Mutations in a minibinder against a HicB family antitoxin

The target is a bacterial HicB family antitoxin from a type II toxin-antitoxin system.

Target sequence: MQATLVYWEDGGWMVGKIKEIPGVFSQGETLDELLENISDAYRLMIEDEAAEVRADHREMVVAL

Starting binder sequence: MSKKEEVIEKMKNRVEKYLEEGEPQEQLFLEDLGEVVKELGPEGGKIVSKIGTKSMKVVKGLPEKKKPRVLKELEEDLEELKRLLQ

Folding the sequences together gives this model.
């Protein structure tokens, strides 16, 4: 999945969210750390979705 | 009450309100996240991010059989947040 990161600085820390997916947000000291933590939040958000898929779905591996 | 305790109490109250009212408020977590990191460090910020994500999962309609697990995880995250007072 391609996604849009919206981020800003707050008191010397980066704070960000994924525009397309409510509930995926985090913080980091650097952009790399923010992206790592965002990826962790995304994995947490999609946990449990696999049980509710259509038989004709397709899958691909993406980086988040 | 210290600033750290005030921040933790605020997060606890937000979670309780979300679960009672069933209306996720991502914006409120985002507005507080800077203060959370300032008072509780980056570890606190990561915990609060998990709390926000899990709260929204519960409200967005997890299957009923999965809600008890996520609610227990939320309680554990709040306890972990409180440990940062030490």

All structures and binding effects described here are computed, and none of the binders has been made or tested.

The first variant, K54Y/K60Q, is predicted to be harmless but no improvement, so the starting design is kept. Both positions lie in binder helix 3. Tyrosine rests against target L44 as lysine does, while residue 60 only grazes target P22 and loses a faint contact with M45. Binder K57 gains a hydrogen bond to the target M45 backbone, with no net benefit.

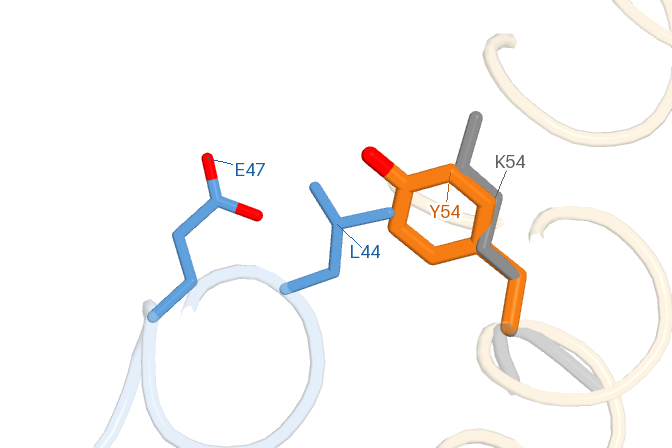
K54Y beside target L44 and E47, with the old side chain gray, the new one orange and target residues blue. These views use one predicted model apiece and draw its polar contacts as dashes; the text follows the consensus of the predictions, so the two can differ.

With K57D, computed binding goes down sharply. The original helix 3 lysine forms salt bridges with target E47 and D48, lies against M45 and hydrogen-bonds to the L44 backbone. The variant has no reliable bound arrangement, probably because the short, negative aspartate replaces attraction to these acids with repulsion.

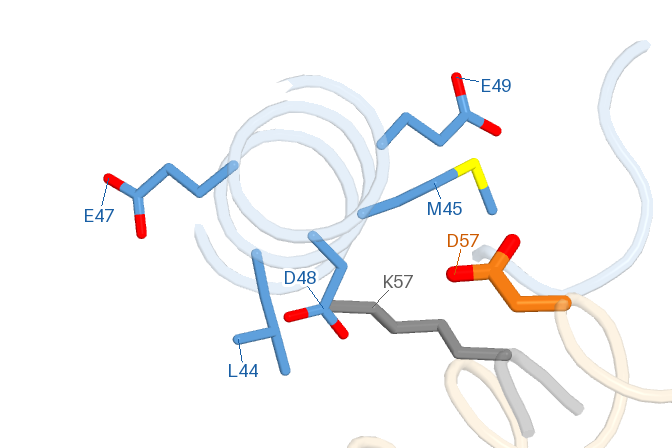
K57D with target L44, M45, E47, D48 and E49.

E26L, in helix 2, is strongly disfavored by the calculation. Binder E26 pairs with the charge of target K17, hydrogen-bonds to the G23 backbone and touches P22 and F25. Leucine can make neither polar interaction, which may explain why the binder cannot be placed with confidence.

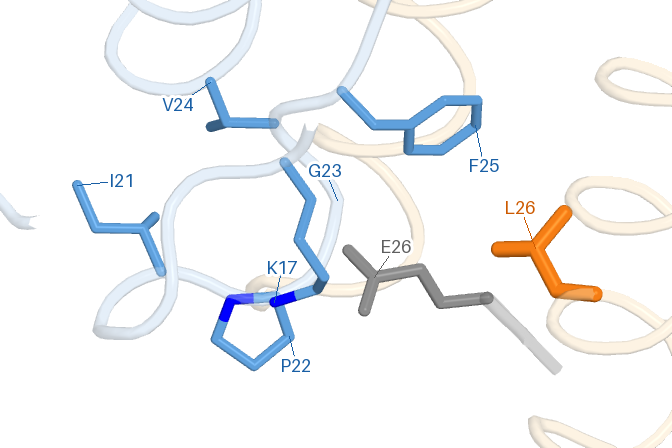
E26L overlaid on the earlier design's pose, near target K17, P22, G23 and F25.

E26L/F29L/R69Y gives a large predicted loss. Besides removing the glutamate, it alters a helix 2 contact with target F25 and removes the helix 4 arginine that pairs with target D48. No dependable complex emerges. Since E26L alone does as much, the other mutations cannot be judged.

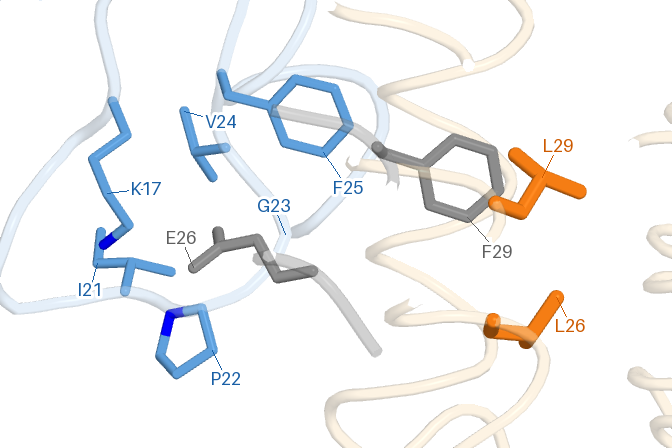
E26L and F29L overlaid on the earlier design's pose, near target K17, P22 and F25.

P42E/S49I/T53E is predicted to be very harmful. All three original helix 3 residues make hydrogen bonds: the P42 backbone to target Q27, S49 to the target F25 backbone and T53 to the target G23 backbone. The variant's binding mode is uncertain. Losing two hydroxyls and putting a charge beside target L44 and M45 are both plausible causes.

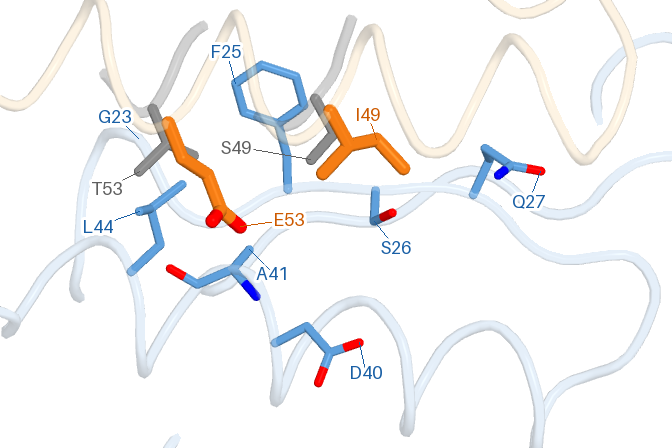
T53E and S49I overlaid on the earlier design's pose, near target G23, F25, S26 and L44.

Computed binding falls steeply for V37P/G45Y/M56E. Originally, binder V37 meets target W13 and Q27, binder G45 skims Q27, and binder M56 covers target P22 and G23. The variant does not dock convincingly. Proline may distort helix 2, while in helix 3 tyrosine may crowd the interface and glutamate may suit a nonpolar contact poorly.

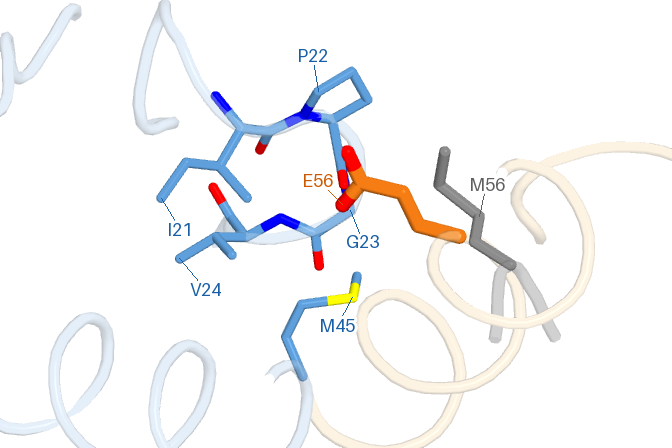
M56E overlaid on the earlier design's pose, near target P22, G23 and M45.

L30G/L62K/K66H brings a predicted loss, leaving the starting design as the best design so far. Binder L30 reaches from helix 2 to target W8, K17 and F25, whereas glycine only brushes W8 and V15. Binder E26 also loses its salt bridge and hydrogen bond, suggesting that L30 supports it. The cost may be shared, however: loop residue 62 leaves target D48, and binder H66 touches D48 without lysine's hydrogen bond.

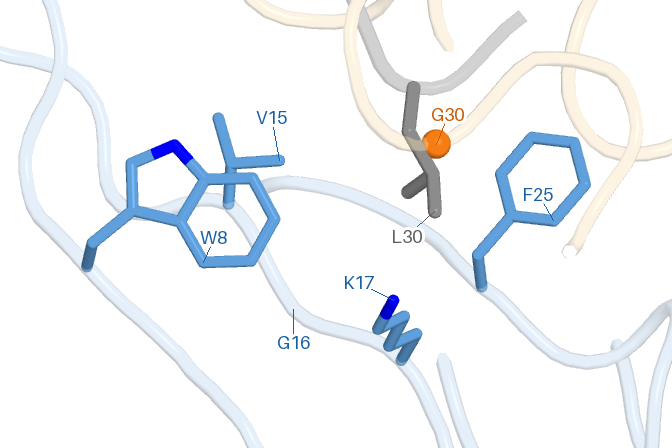
L30G with target W8, V15, K17 and F25.

G34I/T53V is predicted to be helpful and becomes the best design so far. In helix 2, isoleucine rests against target D10, which glycine hardly reaches. In helix 3, valine gives up threonine's hydrogen bond to target G23 but keeps the L44 and M45 contacts and adds A41. A methyl in place of a hydroxyl plausibly suits this nonpolar patch, though either mutation could supply the gain.

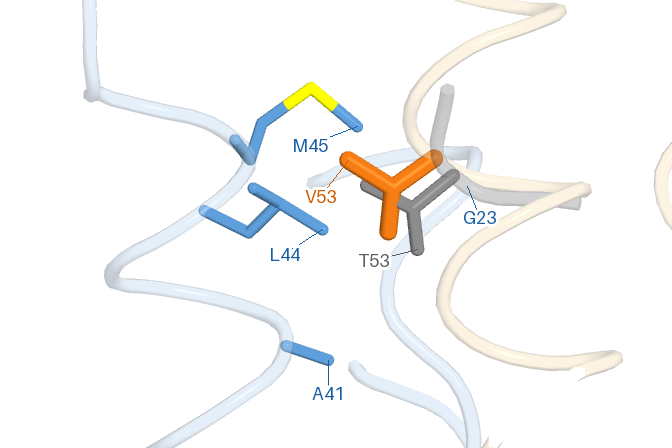
T53V with target G23, A41, L44 and M45.

On this new background, the calculation strongly disfavors G45A/R69Q. Alanine adds bulk where helix 3 passes target Q27, and glutamine cannot keep arginine's salt bridge to target D48. Either crowding or the lost charge could explain why no trustworthy complex is found.

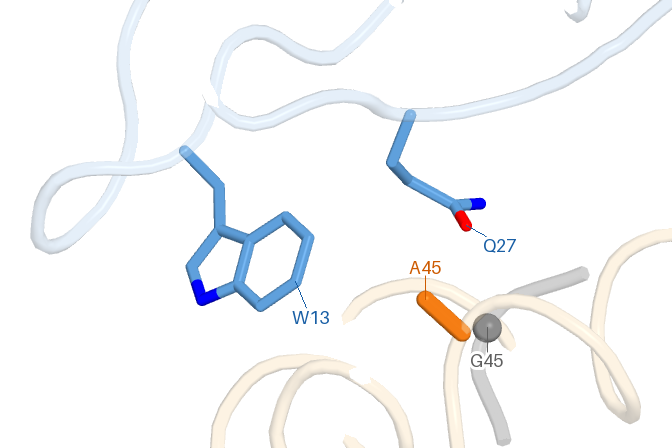
G45A with target W13 and Q27.

For E26L/P42S, the predicted loss is large. The binder again lacks its charged partner for target K17, and now also the proline that lies against target W13. Its placement is uncertain, as with E26L alone, so little can be inferred about serine.

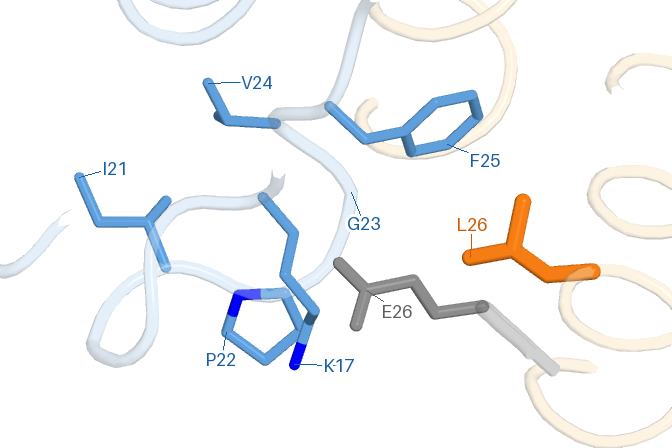
E26L overlaid on the earlier design's pose, beside target K17, G23 and F25.

V37Y/G45L/L62R sends computed binding far down. It enlarges two residues near target Q27 and replaces the loop leucine that touches target D48, and no reliable binding mode results. Every variant replacing binder G45 has fared badly, hinting at limited room, although each carries other mutations.

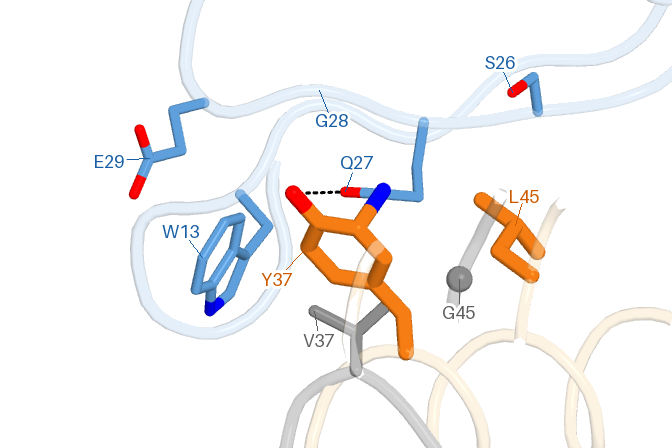
V37Y and G45L with target W13, S26 and Q27.

L33F/P42A/K54Y is favored by the calculation, and all three mutations are carried forward. In helix 2, phenylalanine meets the same target residues as leucine, F25, S26 and Q27, and may cover that strand more fully. Binder A42 still touches target W13 but lacks the hydrogen bond to Q27, and binder Y54 stays on target L44. Elsewhere, binder K38 gains a salt bridge to target D10, binder K57 bonds to the target M45 backbone, and binder L62 leaves target D48. The earlier neutral variant containing K54Y points tentatively to the other two mutations.

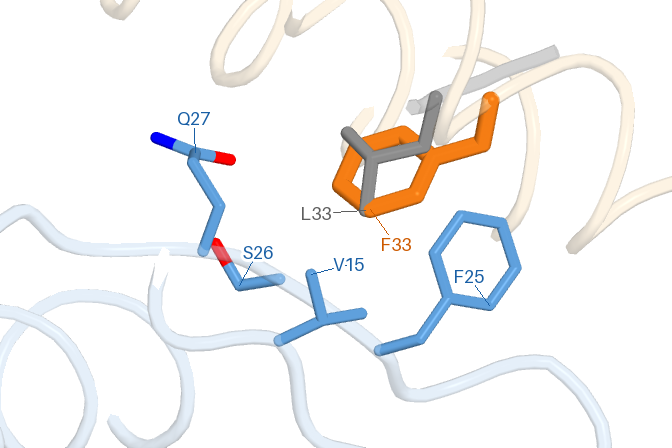
L33F with target V15, F25, S26 and Q27.

L30I/V37R/K38D, all in helix 2, is predicted to be very harmful. Isoleucine adds a contact with target K17. Arginine retains valine's contacts with target W13 and Q27, hydrogen-bonds to Q27 and the D10 backbone, and forms a salt bridge with D10. Aspartate at binder position 38, however, replaces a salt bridge to D10 with a nearby like charge. That repulsion, or the cost of accommodating arginine, may outweigh the added contacts.

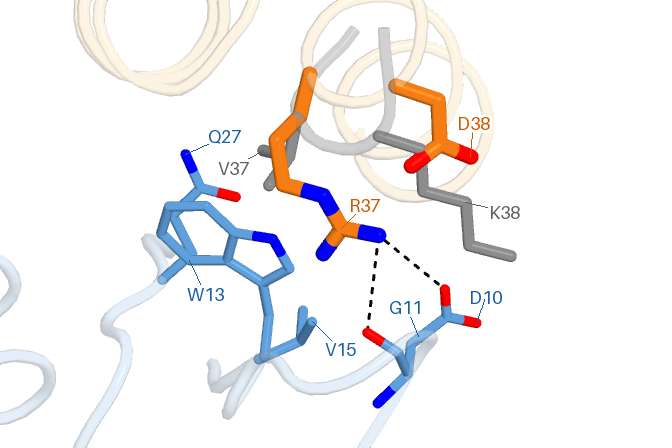
V37R and K38D with target D10, W13 and Q27.

With L30I alone, computed binding goes up, making this the best design so far. In the preceding best design, leucine touches target W8 and F25; isoleucine keeps both and also reaches K17. Its different branching appears to fit this surface better. The previous variant's loss therefore probably arises from V37R, K38D or both.

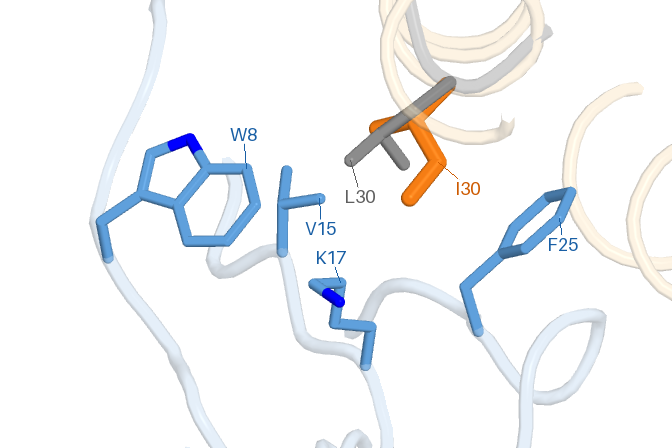
L30I with target W8, V15, K17 and F25.

S49I/M56F, in helix 3, produces a large predicted loss. Isoleucine touches target F25, S26 and A41 but forfeits serine's hydrogen bond to the F25 backbone. Phenylalanine keeps methionine's contacts with target P22 and G23 but not M45, and binder K57 loses its bond to the M45 backbone. A small hydroxyl and a flexible chain may fit better than their replacements, but the two effects are not separated.

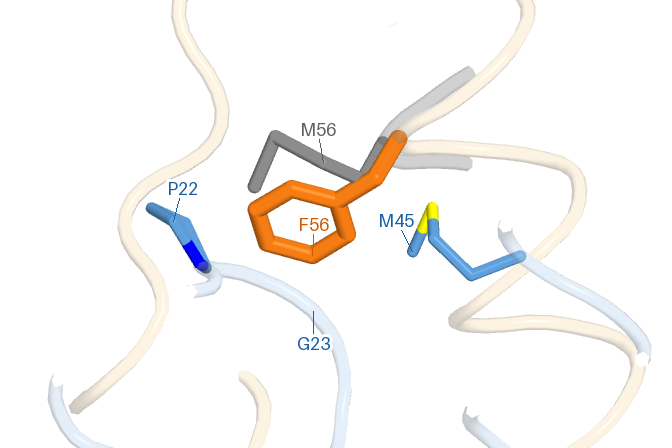
M56F with target P22, G23 and M45.

G22N/K60Q/L74I yields a predicted gain and is kept. Binder positions 22, in a loop, and 74, in helix 4, have no persistent target contact before or after, and binder Q60 only grazes target P22. Binder K57 shifts its salt bridge from target D48 to E49 and adds a hydrogen bond to the E47 backbone, while binder K66 stops resting against target D48. The mutated residues' own contacts do not explain the gain.

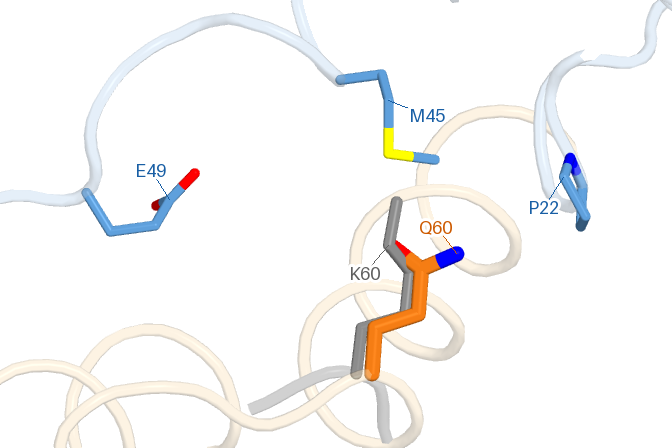
K60Q with target P22, M45 and E49.

This variant is the best overall, with predicted binding far better than the starting design's and a confidently modelled interface. It carries G22N/L30I/L33F/G34I/P42A/T53V/K54Y/K60Q/L74I.

Final binder sequence: MSKKEEVIEKMKNRVEKYLEENEPQEQLFIEDFIEVVKELGAEGGKIVSKIGVYSMKVVQGLPEKKKPRVLKEIEEDLEELKRLLQ

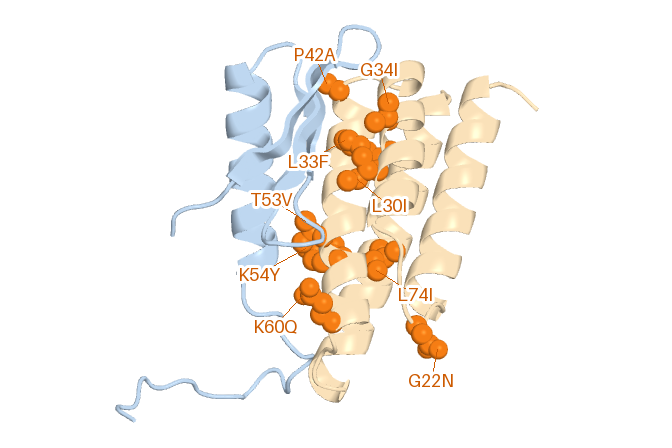
The final complex, with the target pale blue, the binder pale orange and side chains that differ from the start as orange spheres.

Against this target, the predictions favor two helices presenting nonpolar side chains bordered by complementary charges. On binder helix 2, aromatic F29 and F33 and branched I30, I34 and V37 cover the target strands around W8, W13, V15 and F25. On either side, an acid at binder position 26 pairs with target K17, and a lysine at 38 pairs with target D10. On helix 3, the favored residues are a small hydroxyl at 49 for the target F25 backbone, a compact nonpolar residue at 53 for target A41, L44 and M45, a flexible methionine at 56 over target P22 and G23, and a lysine at 57 for the target's acidic loop.

The clearest changes to avoid are E26L and K57D, each strongly disfavored alone. Combined mutations argue more tentatively against enlarging binder G45 or S49, stripping the side chain from position 30, replacing V37, M56 or R69, and placing an acid beside target D10. Added contacts do not necessarily improve predicted binding when they come with a lost hydrogen bond or a charge mismatch.